# Designing a minibinder against thioredoxin 1

A phenylalanine projects from a helix of thioredoxin 1 from the Pseudomonas syringae group, with a tryptophan beside it and a partly hydrophobic loop just before it. This is the site covered by an 82-residue helical minibinder. All structures and outcomes here are computed, with effects on binding judged from models of the complex and never measured.

Target sequence: MSVIVVNDDEFVKALEKKPPFLLAEFSRPGKNTFGEDDYSTRTGKIMDDLALEYDGKVVILRLPMESCEKTVKAYNVESVPTVIFFKQGERLETVTDFHLKFWFKTRLNEWLAQE

Starting binder sequence: DFIKILPKKIAKLVYKKLPDKGISKEIREILKELAKAKDVESVDRIVNRLLQALEKSGPIQVRRELYAFFESEEVEELIEAQ

Predicted complex (target, then binder):
Amino acid sequence: MSVIVVNDDEFVKALEKKPPFLLAEFSRPGKNTFGEDDYSTRTGKIMDDLALEYDGKVVILRLPMESCEKTVKAYNVESVPTVIFFKQGERLETVTDFHLKFWFKTRLNEWLAQE
Amino acid sequence: DFIKILPKKIAKLVYKKLPDKGISKEIREILKELAKAKDVESVDRIVNRLLQALEKSGPIQVRRELYAFFESEEVEELIEAQ
Repeated sequence: MSVIVVNDDEFVKALEKKPPFLLAEFSRPGKNTFGEDDYSTRTGKIMDDLALEYDGKVVILRLPMESCEKTVKAYNVESVPTVIFFKQGERLETVTDFHLKFWFKTRLNEWLAQE
Repeated sequence: DFIKILPKKIAKLVYKKLPDKGISKEIREILKELAKAKDVESVDRIVNRLLQALEKSGPIQVRRELYAFFESEEVEELIEAQ
């Protein structure tokens, strides 16, 4: 299953289903001053990969900052990229700044192993 | 071991593309710290610092090659071997 792009209402409904593991990627994709993909765009590419690799195990949502103003305020999201890890609808961890794919995979695999 | 292998490959990539006189003191210190990293958290943090330092003062080709390396099948195989 690919990353699902949601608005505020769709996010609330997704959390209400209490999926065992959910990542919320807050995004504002763009280019840096050198014309390269910025860190929000690169994190989005990582989330796209993880959604395929963890299909059926982890739900991955993309929340565009402009479309998710209520959620951005509720979780105090001040920067992109930000990824929030949820377990059964409850926030476990808020991760700011850029992180490499192996970092995410290590965390996800540790979570999955604990079940 | 991913933690031992990845830092060495990163350092080789950077030194290959940035001869000794082209590598800033900041980048050299970051690579030294990376060689001492003991866990995934440290490797990730120090690599992030390296990427930021290269954006500030390093050639775009080194950054592109590092991103390509991180997205490569070689790195995926290293992760899976854990």

That phenylalanine is the target's Phe102, and binder residues Phe2, Leu6, Val40, Val43, Asp44 and Ile79 surround it. The binder's third helix also runs along target Phe98, His99, Leu100 and Trp103. Its fourth helix reaches target Glu36 and Arg42, and its fifth meets target Lys101 and Lys105. Each trial makes one or two substitutions in the incumbent, the best binder design so far, and is compared with it.

1. E71Q decreases predicted affinity. Binder Glu71, on the fourth helix, only grazes target Arg42, and glutamine makes no lasting contact. Losing a negative charge near that arginine may be the cost, even though binder Glu80 gains a salt bridge to target Lys105. The starting design remains the incumbent.

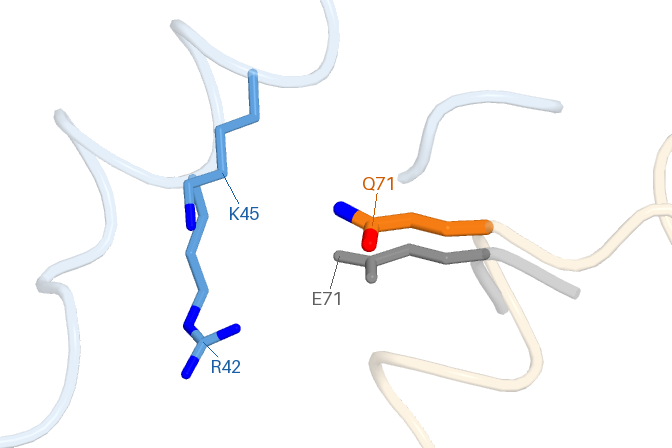
E71Q near target Arg42 and Lys45, with the old side chain in gray, the new one in orange and target residues in blue. Each close-up shows one of several predicted models, with close polar atoms joined by dashes; the description keeps to bonds found in a majority of the models.

2. L51V gives a much poorer predicted binder and is dropped. On the third helix, binder Leu51 rests against target Phe98, whereas valine only brushes target Tyr39. Valine is also hydrophobic, but it is a carbon shorter and apparently cannot reach the phenylalanine ring.

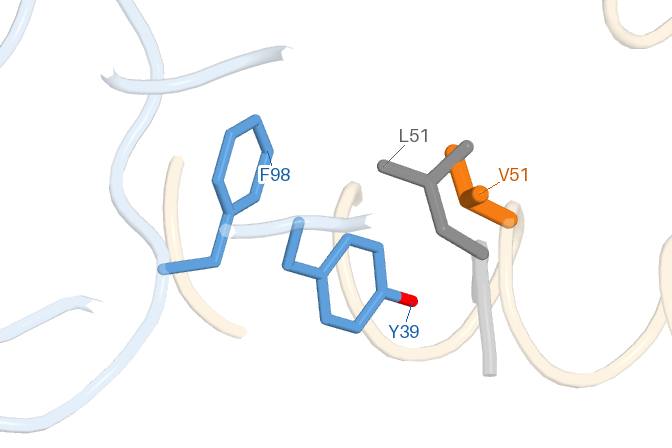
L51V with target Tyr39 and Phe98.

3. With Y67R, predicted affinity decreases. Binder Tyr67, on the fourth helix, lies against target Arg42 and Phe98. Arginine keeps the Arg42 contact but loses Phe98, and binder Ile60 leaves target Glu36. Trading aromatic packing for a positive charge beside another probably explains the decline. Tyrosine stays.

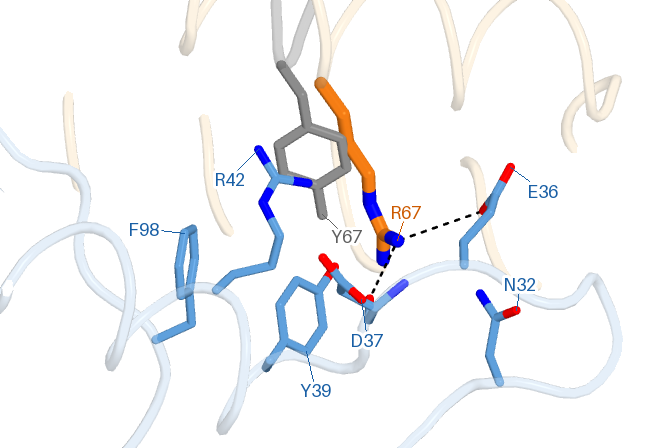
Y67R among target residues including Glu36, Arg42 and Phe98.

4. E41D with D44K sharply decreases predicted affinity, and neither is kept. On the binder's third helix, Glu41 packs against and hydrogen-bonds to target Trp103 and pairs with target Arg107; aspartate loses these contacts and sits near target Glu110, a like charge. Binder Asp44 hydrogen-bonds to target His99 and the Leu100 backbone, while lysine bonds instead to target Thr106 and the Trp103 backbone. Binder Val40 and Val43 also lose target Phe102. The central packing seems disturbed, though either substitution could be responsible.

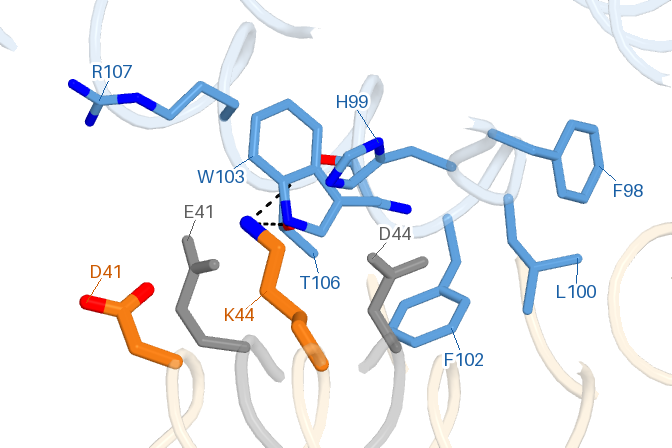
D44K and E41D with target His99, Leu100, Phe102, Trp103, Thr106 and Arg107.

5. D44I and E55K together make a far poorer predicted binder. In the incumbent, which stays, binder Asp44 bonds to the target loop and binder Glu55 lies near target Glu36. Lysine might be expected to suit that acid, while isoleucine cannot form side-chain hydrogen bonds. The variant cannot be placed reliably on the target, however, so its contacts are unknown.

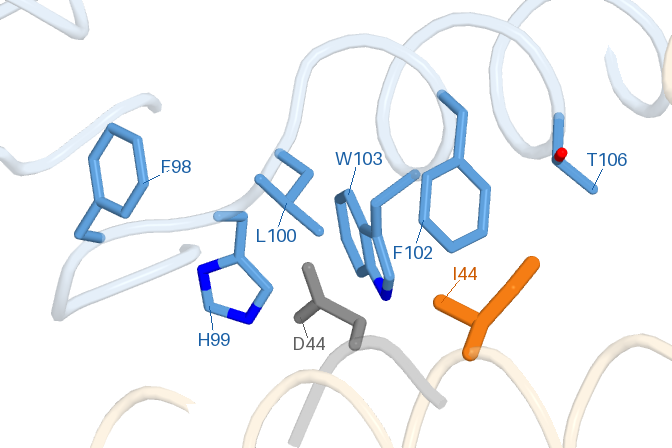
D44I with target His99, Leu100, Phe102 and Trp103.

6. Pairing D44Y with V47T greatly decreases predicted affinity, and the pair is discarded. Tyrosine adds bulk where binder Asp44 fits against the target loop, and threonine adds polarity where binder Val47 meets target Leu100. Either could hurt, but the modelled complex is too uncertain to show how.

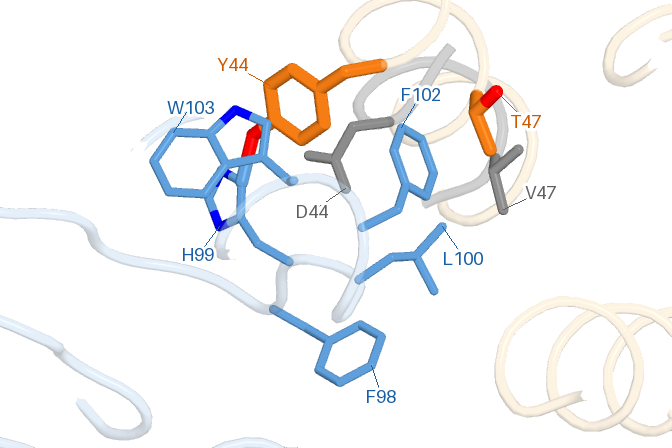
D44Y and V47T with target Phe98, His99, Leu100, Phe102 and Trp103.

7. D44N with N48V yields a better predicted binder. Binder Asn44 retains the bond to the target's Leu100 backbone and the packing against His99, Phe102 and Trp103, but lacks the hydrogen bond to His99. Binder position 48 exchanges a bond to the backbone of target Phe98 for nonpolar contact with that residue. Elsewhere, binder Phe70 gains target Phe102, and binder Glu41 loses its salt bridge to target Arg107. Added hydrophobic contact may outweigh the lost polar bonds, though neither substitution can be credited alone. Both enter the incumbent.

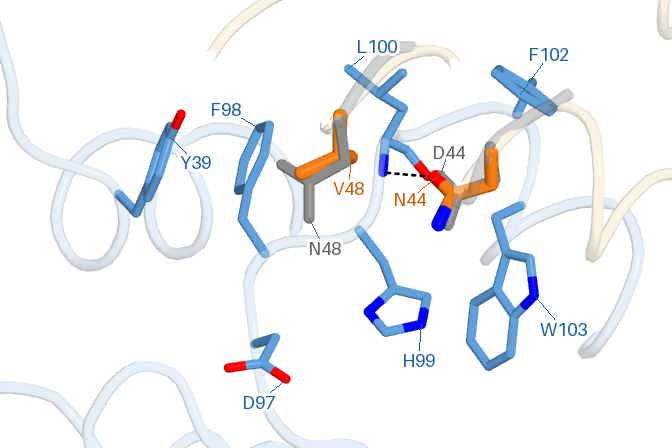
D44N and N48V with target Phe98, His99, Leu100, Phe102 and Trp103.

8. Y67R, tried on the new incumbent, again decreases predicted affinity and is rejected. Binder Arg67 loses target Phe98 and sits against the like charge of target Arg42. Binder Ile60 and Phe70 also lose target Glu36 and Phe102, respectively. The repeat suggests that the mismatch is local to this position.

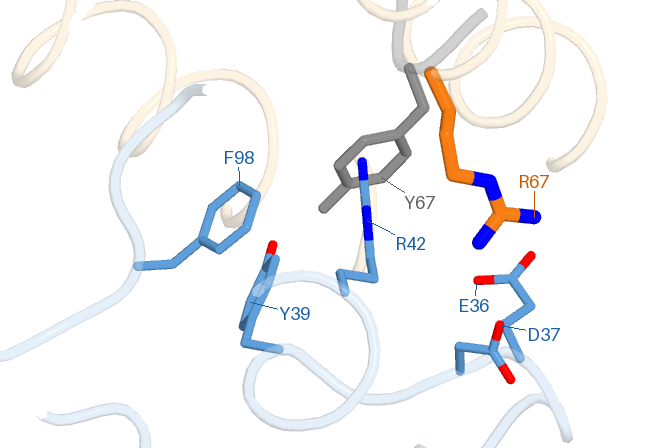
Y67R with target Glu36, Asp37, Tyr39, Arg42 and Phe98.

9. E76D increases predicted affinity and is carried forward. On the binder's fifth helix, either acid forms salt bridges with target Lys101 and Lys105 while lying near target Glu53. The shorter aspartate may give up less freedom on binding, but the unchanged contacts do not explain the gain.

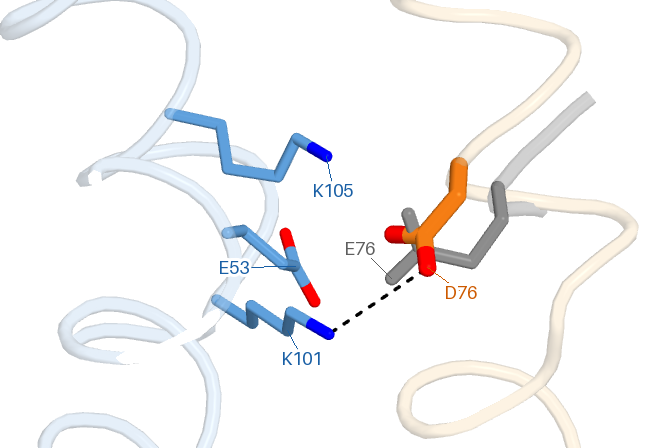
E76D with target Glu53, Lys101 and Lys105.

10. After V48A and R63K, predicted affinity decreases steeply, so the incumbent stands. Binder Val48 lightly touches target Phe98 and Leu100, and alanine holds neither. At binder position 63, on the fourth helix, lysine preserves arginine's salt bridge to target Glu36. The contacts point toward position 48, but so light a touch hardly accounts for so large a loss, and the effects are not separated.

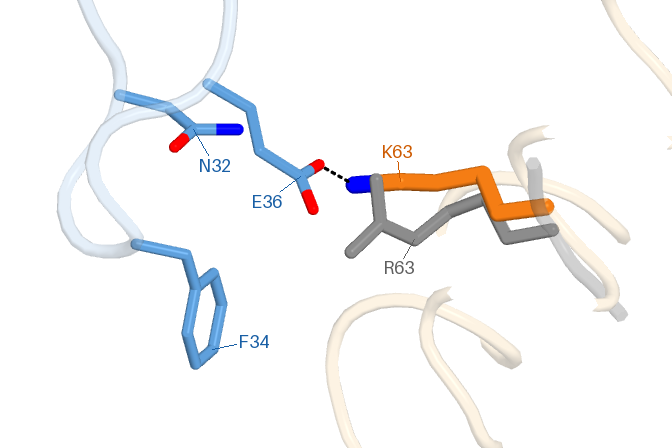
R63K with target Asn32, Phe34 and Glu36.

11. The variant with E41M and Y67I is a poorer predicted binder and is set aside. Binder Met41 only skims target Trp103, to which glutamate hydrogen-bonds. Binder Ile67 keeps target Arg42 but loses Phe98. These losses seem to outweigh new contacts from binder Val48, Glu55 and Arg64 to target Phe98, Asn32 and Glu36, respectively.

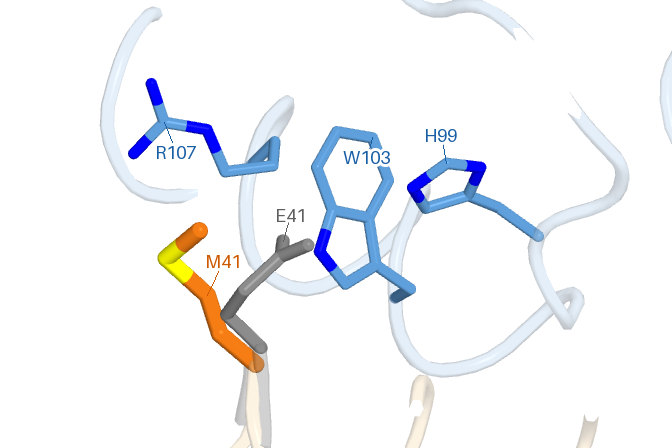
E41M with target His99, Trp103 and Arg107.

12. E55F plus D76A decreases predicted affinity. Binder Phe55, on the third helix, packs against target Asn32 and Phe34, which glutamate only grazes. Binder Ala76, however, gives up the salt bridges to target Lys101 and Lys105. The charge pairing is plausibly worth more than the added packing. Neither substitution is kept.

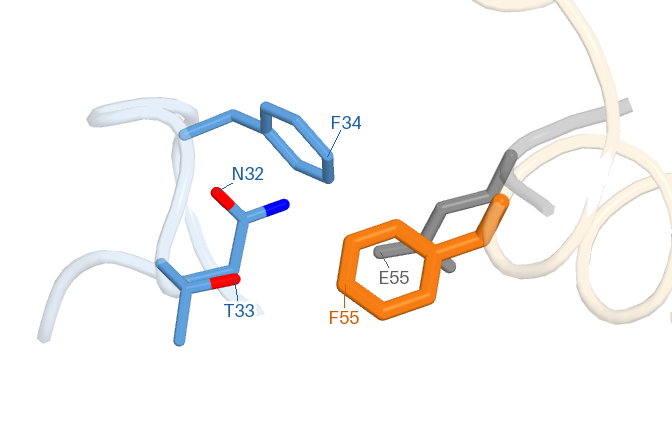
E55F with target Asn32, Thr33 and Phe34.

13. E41D combined with N44Y produces a much poorer predicted binder. The incumbent, which is retained, bonds through Glu41 to target Trp103 and through Asn44 to the target's Leu100 backbone. No dependable arrangement emerges for the variant. As in trial 6, tyrosine may be too large for position 44, although shortening Glu41 could also contribute.

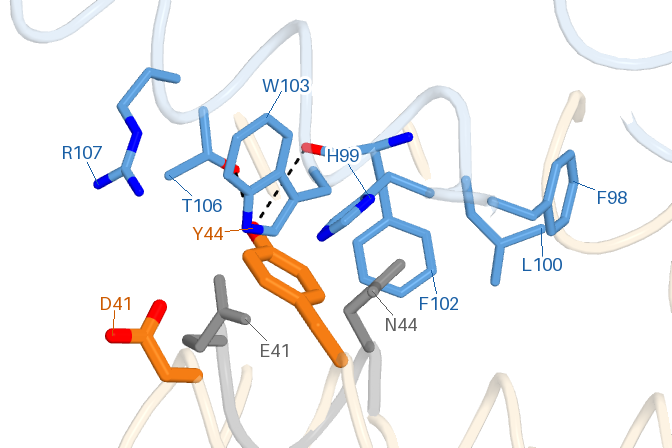
N44Y and E41D with target His99, Leu100, Phe102, Trp103 and Arg107.

14. Q52E with D76E leaves predicted affinity about the same, and the incumbent holds. Binder Glu52, on the third helix, turns a faint contact with target Tyr39 into a hydrogen bond. Binder Glu76 keeps the bridges to target Lys101 and Lys105 and adds packing against the latter. Since trial 9 favors aspartate, a gain at 52 may be offsetting a loss at 76.

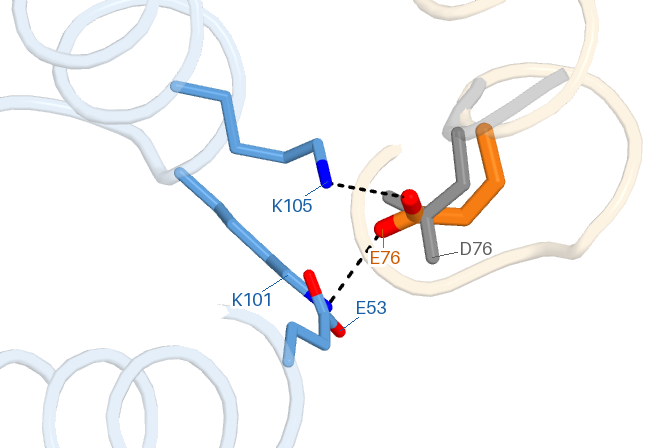
D76E with target Glu53, Lys101 and Lys105.

15. V40I makes a comparable predicted binder and is not adopted. At this spot on the binder's third helix, both side chains sit against target Phe102, Trp103 and Thr106. The extra carbon seems to fit without finding a new partner, while binder Asp76 loses its bridge to target Lys101.

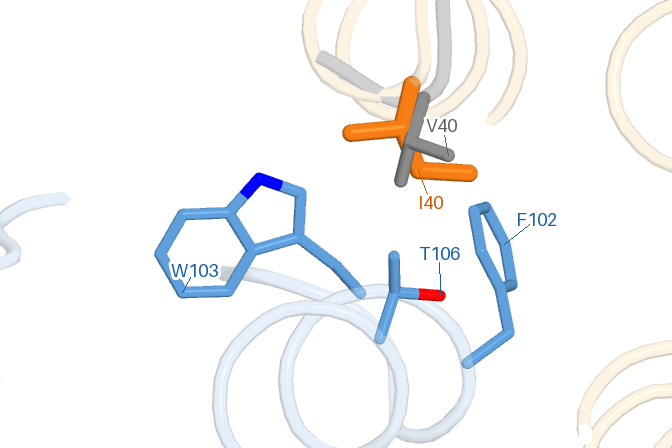
V40I with target Phe102, Trp103 and Thr106.

16. With E55G, predicted affinity is essentially unchanged. Binder Glu55 has only glancing contact with target Asn32 and Phe34, and glycine still brushes Phe34. Binder Gln52 gains a hydrogen bond to target Tyr39, and binder Arg63 gains packing against target Glu36. The side chain at 55 appears to contribute little here, and the incumbent keeps its glutamate.

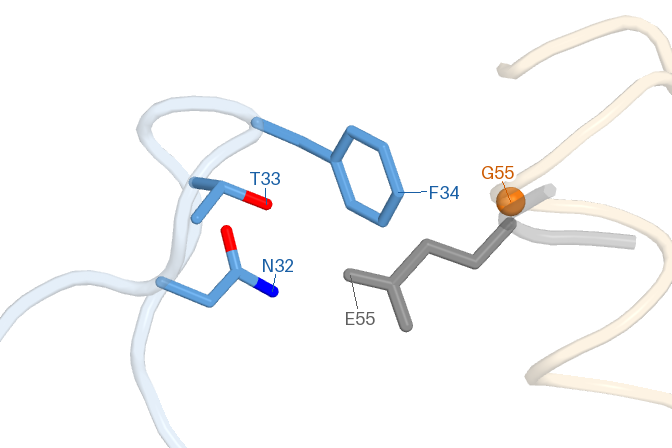
E55G with target Asn32, Thr33 and Phe34.

17. R63E increases predicted affinity. The local contacts do not explain this, because binder Arg63 forms a salt bridge with target Glu36 and glutamate puts a like charge there. Elsewhere, binder Val48 settles against target Phe98, binder Leu51 meets target Leu100, and binder Gln52 hydrogen-bonds to target Tyr39. Releasing the bridge may let the third helix seat better. This design becomes the incumbent.

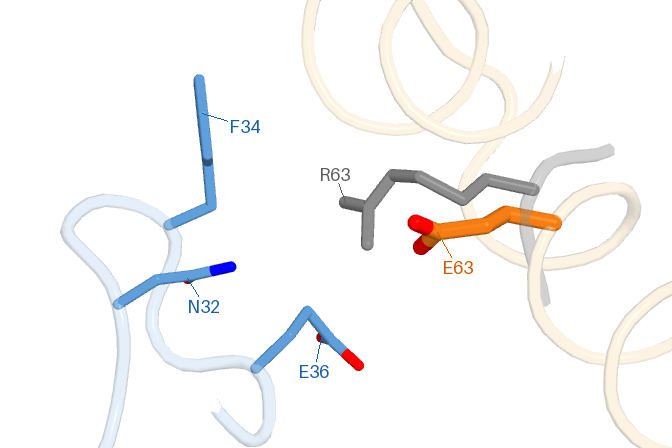
R63E with target Asn32, Phe34 and Glu36.

18. Y67A results in a poorer predicted binder. Binder Tyr67 now covers target Arg42, Phe98 and Leu100, whereas alanine scarcely reaches Arg42. Binder Leu6 and Leu51 also lose target Phe102 and Leu100, respectively. New salt bridges from binder Glu55 and Glu63 to target Arg42 apparently cannot replace the ring's packing, and tyrosine stays.

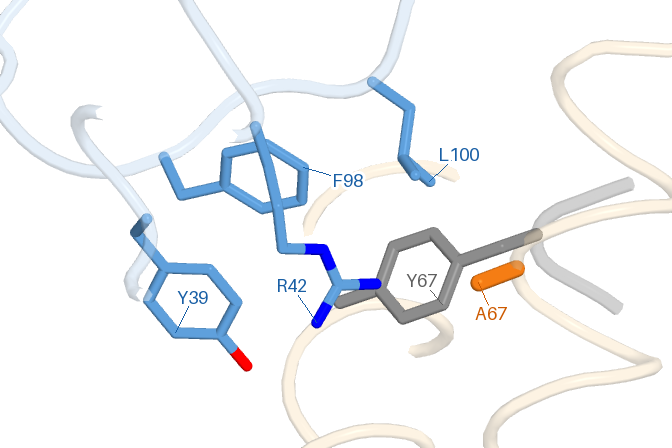
Y67A with target Tyr39, Arg42, Phe98 and Leu100.

19. E63Y and I79L together leave predicted affinity roughly level. Binder Tyr63 replaces the like-charge pairing with packing against target Glu36. On the fifth helix, binder Leu79 touches target Phe102 and Lys105 just as isoleucine does. Binder Leu6 and Leu51 lose their hold on target Phe102 and Leu100, perhaps cancelling any benefit. The incumbent is unchanged.

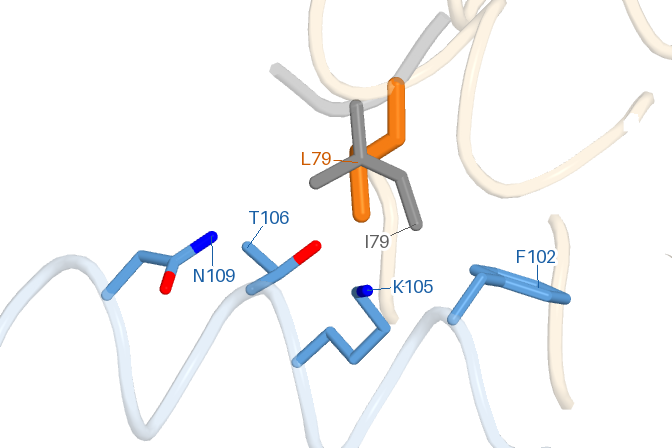
I79L with target Phe102, Lys105, Thr106 and Asn109.

The best design overall comes from trial 17 and carries D44N, N48V, R63E and E76D. It is a far better predicted binder than the starting design, and its interface is modelled with confidence.

Final binder sequence: DFIKILPKKIAKLVYKKLPDKGISKEIREILKELAKAKDVESVNRIVVRLLQALEKSGPIQVERELYAFFESEEVDELIEAQ

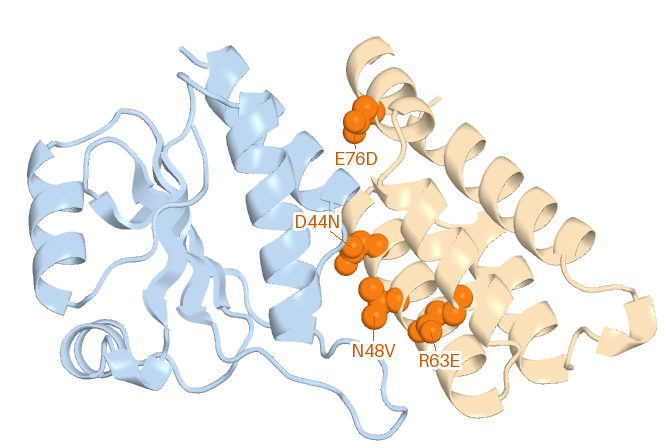
The whole final complex, with the target in pale blue, the binder in pale orange and the side chains that differ from the start as orange spheres.

Against this target, the predictions favor a continuous hydrophobic face over Phe98, Leu100, Phe102 and Trp103. Binder Phe2, Leu6, Val40, Val43, Phe70 and Ile79 enclose target Phe102, while binder Val47, Val48, Leu51 and Tyr67 cover the adjoining loop. Binder position 51 does much better with leucine than valine, and position 67 prefers tyrosine, since every replacement tried loses target Phe98. Similar aliphatic residues appear tolerated at 40 and 79.

Among the binder's polar positions, the predictions favor a compact side chain at 44 that can bond to the target's Leu100 backbone, glutamate at 41 to reach target Trp103, and an acid at 76, preferably aspartate, facing target Lys101 and Lys105. Position 55 looks permissive, and position 63 does better with glutamate than arginine, so a salt bridge to target Glu36 need not be preserved there. The predictions disfavor a positive charge at 67 and removal of the acid at 71, both near target Arg42. They also disfavor designs with bulky residues at 44 or alanine at 48 or 76, although that evidence comes only from paired substitutions.